Target, a Crp/Fnr family transcriptional regulator from Flavobacteriaceae: MKNLIKYAIKYGLSEDLIQEINLNGKQIEIKKNENILNVGEHSKYIYIVIKGGFISQYFDDNKSKFRTTSFHIDNYHPFMTQPESYFSKKPSDTQIKAFKNSQVIEFHRNTIEKLSLKHKSFDKFCNTHIIEALIFINQIKSKLIGLPKDKLYDYLLEEHGPITKNVPSKYIAEFMGVTPQWLSKIKRTS

Starting antibody Fv, with binder residues marked VH or VL and numbered sequentially along each chain: VH: QVQLVQSGAEVKKPGSSVKVSCKASGGSFSDYNLHWVRQAPGQGLEYLGYIFPADSNTNYNEKFKGRVTITADKSTSTAYMELSSLRSEDTAVYYCARDADGLLPNPFAYWGQGTMVTVSS VL: DVVMTQSPLSLPVTLGQPASISCRSSQSLKNWYPTKLLYWFQQRPGQSPRRLIYKASNRDSGVPDRFSGSGSGTDFTLKISRVEAEDVGVYYCMQDLELPFTFGQGTKLEIK

The two are predicted to dock like this:
């Protein structure tokens, strides 16, 4: 996607290197409600969401249902994996599901590691992105814990508009830890 | 800290080239982007491009692509900006500037003193 | 290219009084993360530019706390709570959303 290329160039990747990276990526289509990663599988890939969006969910044994913990959308937190499974080579305790018809570019772990060893600019790009993602996750986590739920929705609307604009309300409610009815009420008073 | 010291003022004729140097000290040279910016007399700031010295990766403002070349010599911790096919509107002070320390992009934390380039017939 | 528009272009201020400079971008200055990609620079007469504020509201080391930055989306503000004589110069905003980095036209602050 054009915005992904602009992002990579700004962070110091040459056009030639971007072409090399693209040759090593595999474009995959995922239908709405399909999982790209199932619970118990090993995540061997980094995905870049180029169209559509995904939710990460864990299974809540107490309620016998999945709960939504994070979102990956084109042009909004589009780098996607299950980090514990990917980096520590453990089975995933979460699933990753498309909430709409989606397209991703898939990169095997070995490809990412090889490119990082070969190109210092790619290594720096990866490290920068990991740090930005960590800060992003930490900011959301702090608000999720610390804000009253009506203030939390205002925060999402103001600072995380792609979630409120693109994600079905039931997954937003799961993320916030509220009922769909409660979320509908908050939306009317905003 | 980080210091950026540039080469001295230059007077050039139209159609010629100029090469400005920027010597870095007081920090890692190869691990951070080094940028070039210019300022025509009485005008604002205009971005030219950058180099990442570790692998010589460059990007240029499209306005100057084909005329600007940015290079680096890691052994002397020196970056160079060459502008070719000079015109009178290229008369400006040329600055180098470096990102802040750290892994996150944080441009223009350190600036060179500037190099006046005058293009006149 | 992202267009950056500053207001006012000339700002005469009485010593000890507040000053406020506006910067508007042609696009929202957020990337894929909620980082605000707006920077402020000061250029004193005869000197190189100096960065004052990075990522909209963070003061650089050695910048007095009378300087503050705020804003989001397309609208950003630099404030000086009490103008001092050494604050004379030209102030520029800049975006780092995408290359080329682009600057506002500058605001010349003068003591009247």

All structures and outcomes here are computed predictions, not experimental measurements.

## Trial 1

Problem: How does the starting design fare with phenylalanine in place of VL Asn31?

Solution: It comes out about level in the prediction, so the substitution is dropped. Asparagine only grazes the target, while the ring rests against target Asn3, Lys6 and Tyr7. Added contact alone does not ensure a gain.

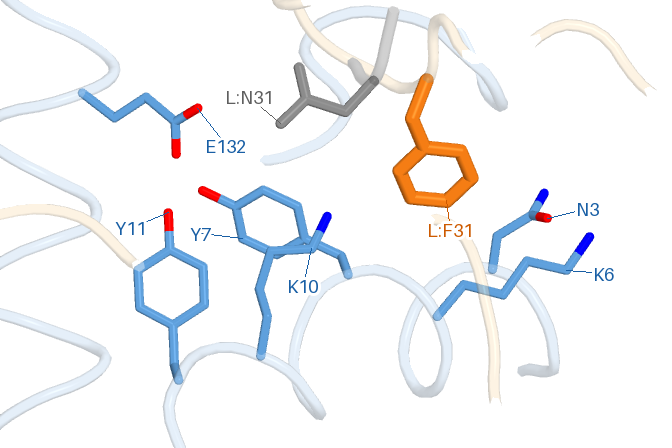
Phenylalanine (orange) in place of VL Asn31 (gray), with target residues including Asn3, Lys6 and Tyr7 (blue). In every panel, a dashed line is a polar contact in that particular model; the discussion ignores those that don't recur across predictions.

## Trial 2

Problem: What happens with tyrosine in place of VH Leu103?

Solution: The prediction is about even, and leucine stays. Both residues touch target Ile131 and hydrogen-bond through their backbone to target Thr128. Tyrosine also reaches target Lys124 and Asn127, to no evident advantage.

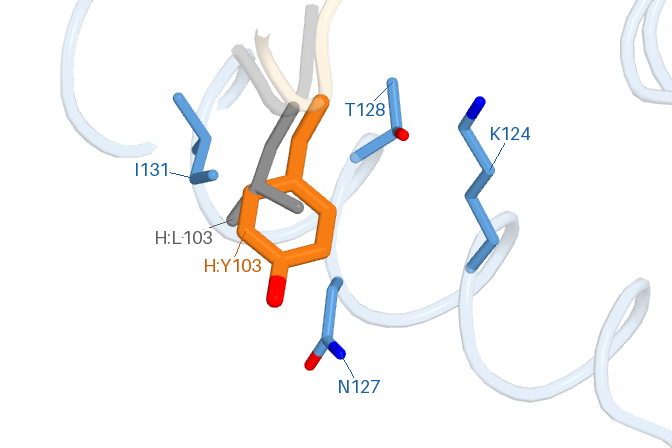
Tyrosine in place of VH Leu103, with target Lys124, Asn127, Thr128 and Ile131.

## Trial 3

Problem: What about leucine in place of VH Phe52 and asparagine in place of VH Leu104?

Solution: The pair comes out level and is not kept. VH Leu52 retains target Ser121 but loses Lys120 and Lys124. VH Asn104 leaves target Ile131 and hydrogen-bonds to Glu132, so polar gains may offset lost packing.

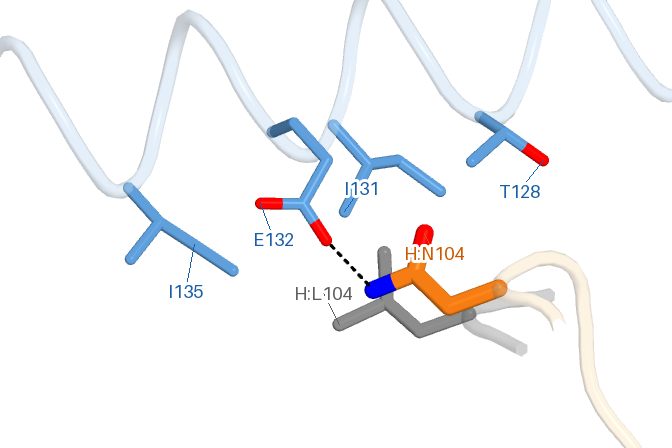
Asparagine in place of VH Leu104, with target Thr128, Ile131 and Glu132.

## Trial 4

Problem: How do phenylalanine in place of VH Asn57 and histidine in place of VL Asn31 fare?

Solution: They come out behind in the prediction and are dropped. Phenylalanine lies along target Gly12, Leu13 and Ser14 but loses asparagine's hydrogen bond to the Gly12 backbone, a plausible cost. Histidine, like its predecessor, only brushes the target.

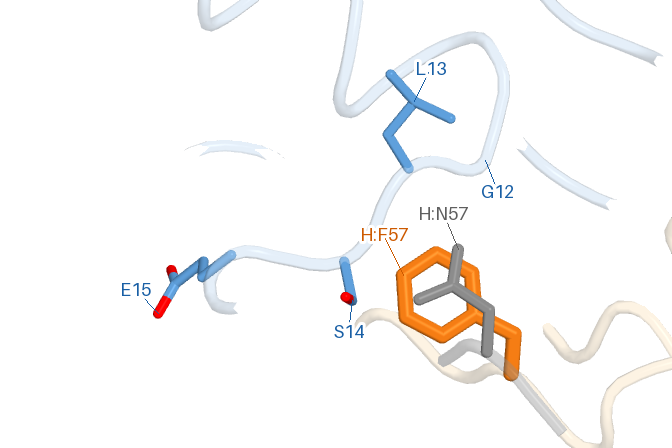
Phenylalanine in place of VH Asn57, with target Gly12, Leu13 and Ser14.

## Trial 5

Problem: What follows from isoleucine in place of VL Leu37 and serine in place of VL Asp96?

Solution: The prediction hardly moves, and neither is kept. VL position 37 skims target Lys10 either way. VL position 96 loses its backbone hydrogen bond to that lysine, while VH Lys65 gains a possibly compensating salt bridge to target Glu15.

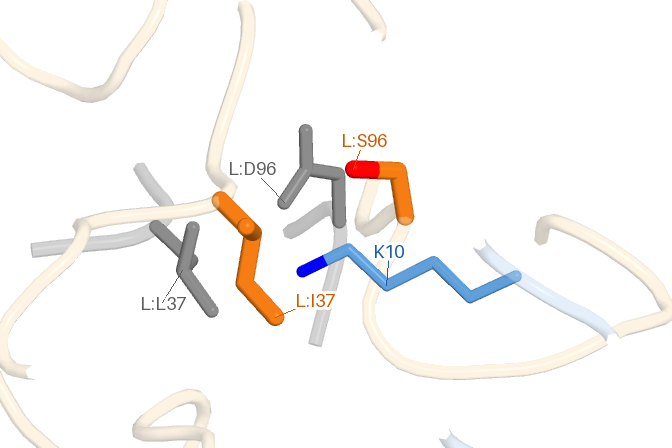
Isoleucine in place of VL Leu37 and serine in place of VL Asp96, with target Lys10.

## Trial 6

Problem: What about serine in place of both VL Asn31 and VL Asp96?

Solution: This comes out level, so the starting design stays. VL Ser31 makes no lasting contact. VL Ser96 here keeps the backbone hydrogen bond to target Lys10, which evidently does not require an acidic side chain.

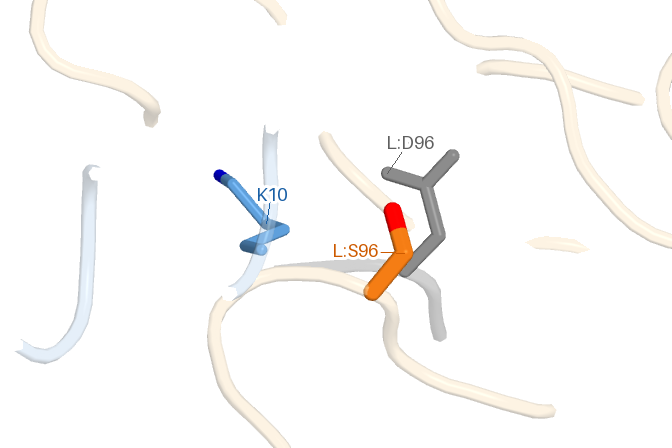
Serine in place of VL Asp96, with target Lys10.

## Trial 7

Problem: How do tyrosine in place of VH Asn57 and serine in place of VL Trp32 fare?

Solution: The prediction puts them behind, and both are dropped. Tryptophan nestles among target Leu4, Tyr7, Pro78 and Phe79, whereas serine keeps only the backbone hydrogen bond to target His77. Tyrosine forfeits the hydrogen bond to target Gly12. Either loss could matter.

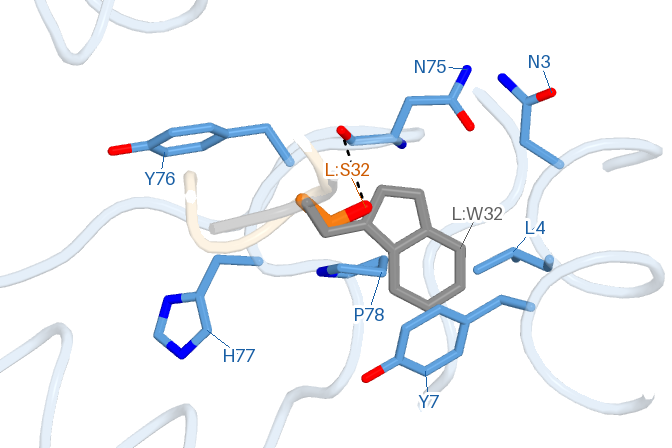
Serine in place of VL Trp32, with target Leu4, Tyr7, His77 and Pro78.

## Trial 8

Problem: What does tryptophan in place of VH Ala54 do?

Solution: It comes out behind in the prediction, so alanine stays. Both touch just target Lys120, but neighboring VH residues lose packing against target Ile9, Gly12 and Ser121. The bulk probably unsettles the binder loop.

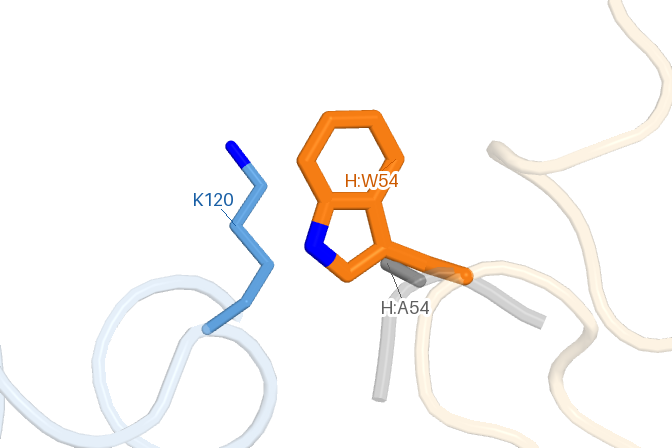
Tryptophan in place of VH Ala54, with target Lys120.

## Trial 9

Problem: What about tyrosine in place of VH Ala54 and methionine in place of VH Asn57?

Solution: This pair comes out far behind and is discarded. Tyrosine finds no new partner, methionine loses the hydrogen bond to target Gly12, and VH Phe52 parts from target Lys120 and Ser121. Crowding and the lost bond may compound each other.

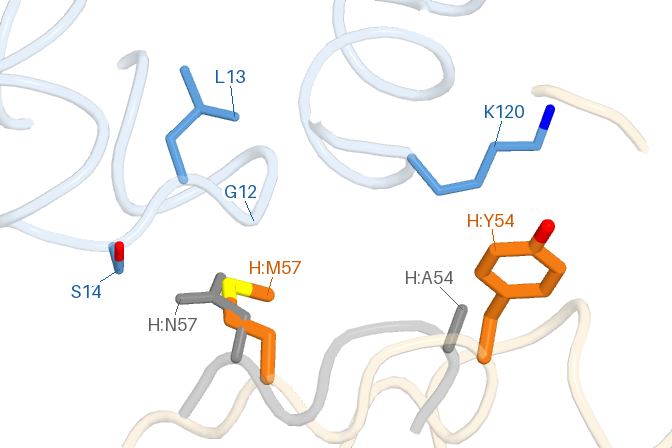
Tyrosine in place of VH Ala54 and methionine in place of VH Asn57, with target Gly12 and Lys120.

## Trial 10

Problem: What happens with phenylalanine in place of VH Asn33?

Solution: It comes out ahead in the prediction and becomes the best design so far. Asparagine scarcely reaches target Lys124, whereas the ring sits against both that lysine and target Gly12. Glycine leaves its backbone accessible to a flat ring, and filling this space apparently outweighs hydrogen bonds lost elsewhere, to target Lys124 and Thr128.

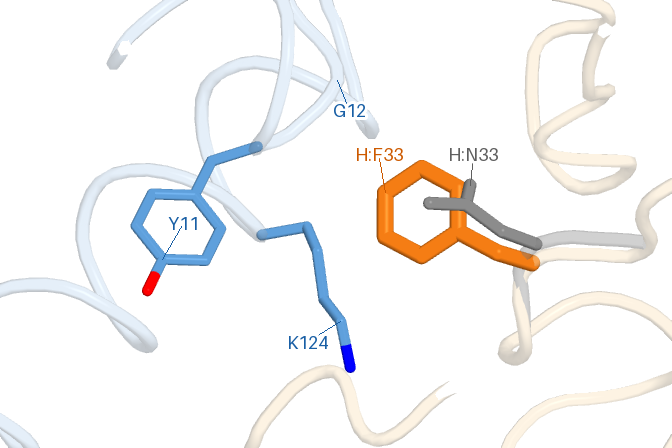
Phenylalanine in place of VH Asn33, with target Tyr11, Gly12 and Lys124.

## Trial 11

Problem: What follows from serine in place of both VH Phe52 and VL Trp32?

Solution: The variant falls behind the best design so far and is dropped. VH Ser52 loses contact with target Lys120, Ser121 and Lys124. VL Ser32 hydrogen-bonds to the target backbone at Asn75 and His77, but these bonds seem unable to replace the packing of both rings.

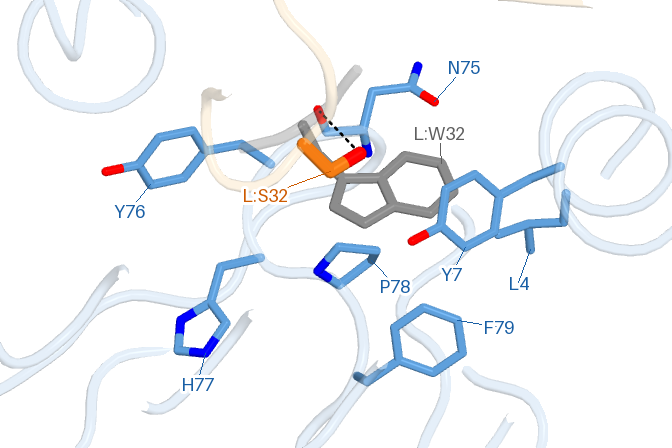
Serine in place of VL Trp32, with target Tyr7, Asn75, His77 and Phe79.

## Trial 12

Problem: How do phenylalanine in place of VL Trp32 and threonine in place of VL Leu97 fare?

Solution: Together they come out ahead in the prediction, and both are carried forward. The smaller ring still meets target Leu4, Tyr7, Pro78 and Phe79, and the backbone hydrogen bond to target His77 returns. Threonine, like leucine, only grazes target Lys10. The ring may fit better, but neither substitution is tested alone.

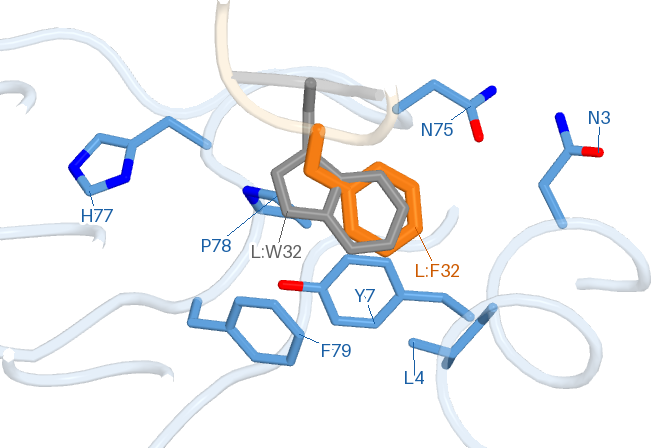
Phenylalanine in place of VL Trp32, with target Leu4, Tyr7, His77 and Phe79.

## Trial 13

Problem: What about tryptophan in place of VH Asn59 and glutamine in place of VL Asn31?

Solution: They finish level with the best design so far and are set aside. Tryptophan still touches target Ile9 but loses a hydrogen bond to the target Leu13 backbone. Glutamine adds one to target Lys10, perhaps an even trade.

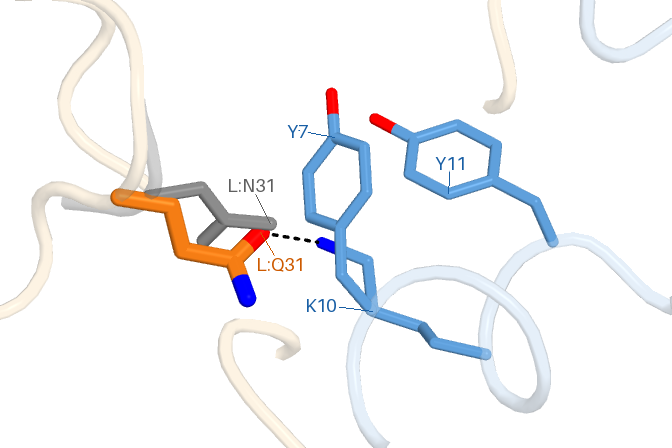
Glutamine in place of VL Asn31, with target Tyr7, Lys10 and Tyr11.

## Trial 14

Problem: What happens with arginine in place of VL Lys30 and proline in place of VL Phe32?

Solution: The design comes out behind, and neither is kept. Arginine adds a hydrogen bond to the target Glu158 backbone, but proline gives up target Leu4 and Phe79, among others. The underfilled hydrophobic patch is the likelier cause.

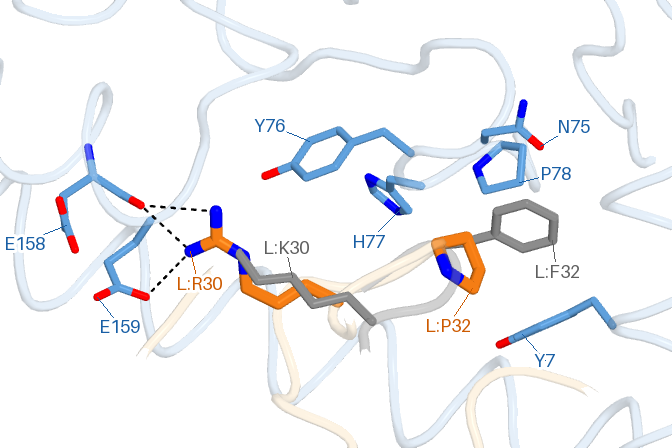
Arginine in place of VL Lys30 and proline in place of VL Phe32, with target Tyr7, Pro78 and Glu158.

## Trial 15

Problem: How do histidine in place of VH Leu104 and arginine in place of VL Tyr33 fare?

Solution: In the prediction they come out behind, so both are dropped. Histidine hydrogen-bonds to target Glu132 and arginine forms a salt bridge with it. That seemingly cannot repay the loss of leucine's contact with target Ile131 and tyrosine's with target His77, His129 and Phe136.

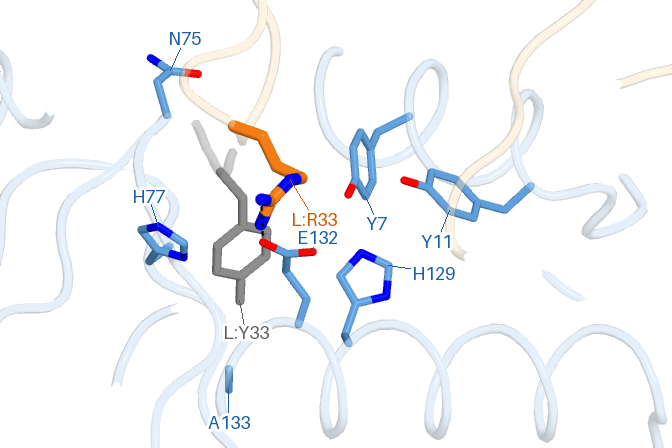
Arginine in place of VL Tyr33, with target His77, His129 and Glu132.

## Trial 16

Problem: What does arginine in place of VL Lys30 do alone?

Solution: It comes out level and is not adopted. Lysine only brushes target Glu159, while arginine leans on target Tyr76, apparently too small a change to matter.

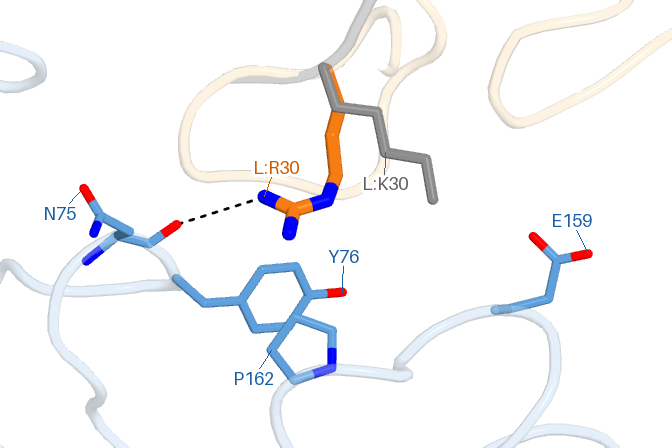
Arginine in place of VL Lys30, with target Tyr76 and Glu159.

## Trial 17

Problem: What about phenylalanine in place of VH Pro53 together with arginine in place of VL Lys30?

Solution: The pair comes out ahead in the prediction, and both are kept. Arginine again meets target Tyr76, but is neutral alone, which points to phenylalanine or the combination. Neither residue at VH position 53 touches the target steadily, so direct contacts do not explain the gain. Replacing rigid proline may let the loop resettle, since VH Phe52 now reaches target Gly12 and VH Ala54 reaches target Ser121.

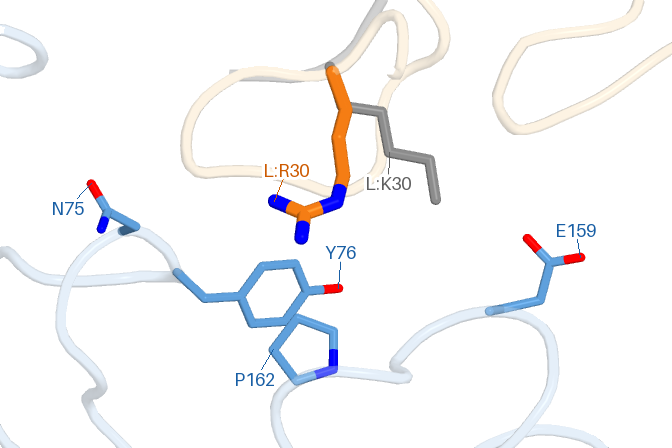
Arginine in place of VL Lys30, with target Asn75, Tyr76 and Glu159.

## What the target wants

The best design overall comes out far ahead of the start, with a confidently predicted interface. Its new residues are VH Phe33, VH Phe53, VL Arg30, VL Phe32 and VL Thr97.

Final sequence: VH: QVQLVQSGAEVKKPGSSVKVSCKASGGSFSDYFLHWVRQAPGQGLEYLGYIFFADSNTNYNEKFKGRVTITADKSTSTAYMELSSLRSEDTAVYYCARDADGLLPNPFAYWGQGTMVTVSS VL: DVVMTQSPLSLPVTLGQPASISCRSSQSLRNFYPTKLLYWFQQRPGQSPRRLIYKASNRDSGVPDRFSGSGSGTDFTLKISRVEAEDVGVYYCMQDTELPFTFGQGTKLEIK

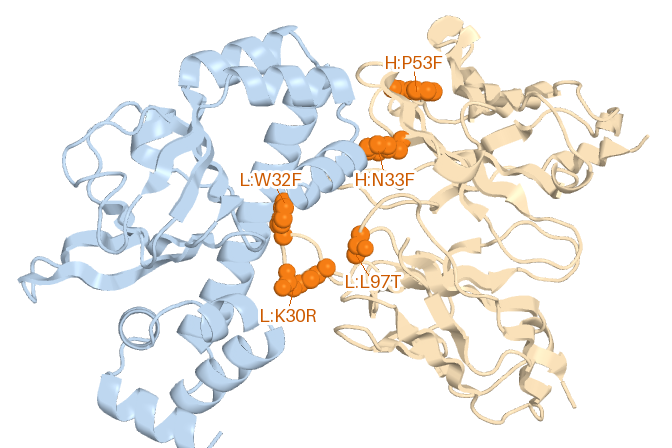
The final complex, with the target pale blue, the binder pale orange and substituted side chains as orange spheres.

The predictions favor aromatic rings in two regions. VL Phe32 covers the hydrophobic patch of target Leu4, Tyr7, Pro78 and Phe79, while VL Tyr33 hydrogen-bonds to target His77. VH Phe33 and VH Phe52 gather around target Gyla-free backbone at Gly12. In support, the predictions favor a small residue at VH position 54 and a hydrogen-bonding asparagine at VH position 57.

They disfavor bulky rings at VH position 54. On the weaker evidence of paired substitutions, they also disfavor aromatics or methionine at VH position 57, serine or proline at VL position 32, and arginine at VL position 33.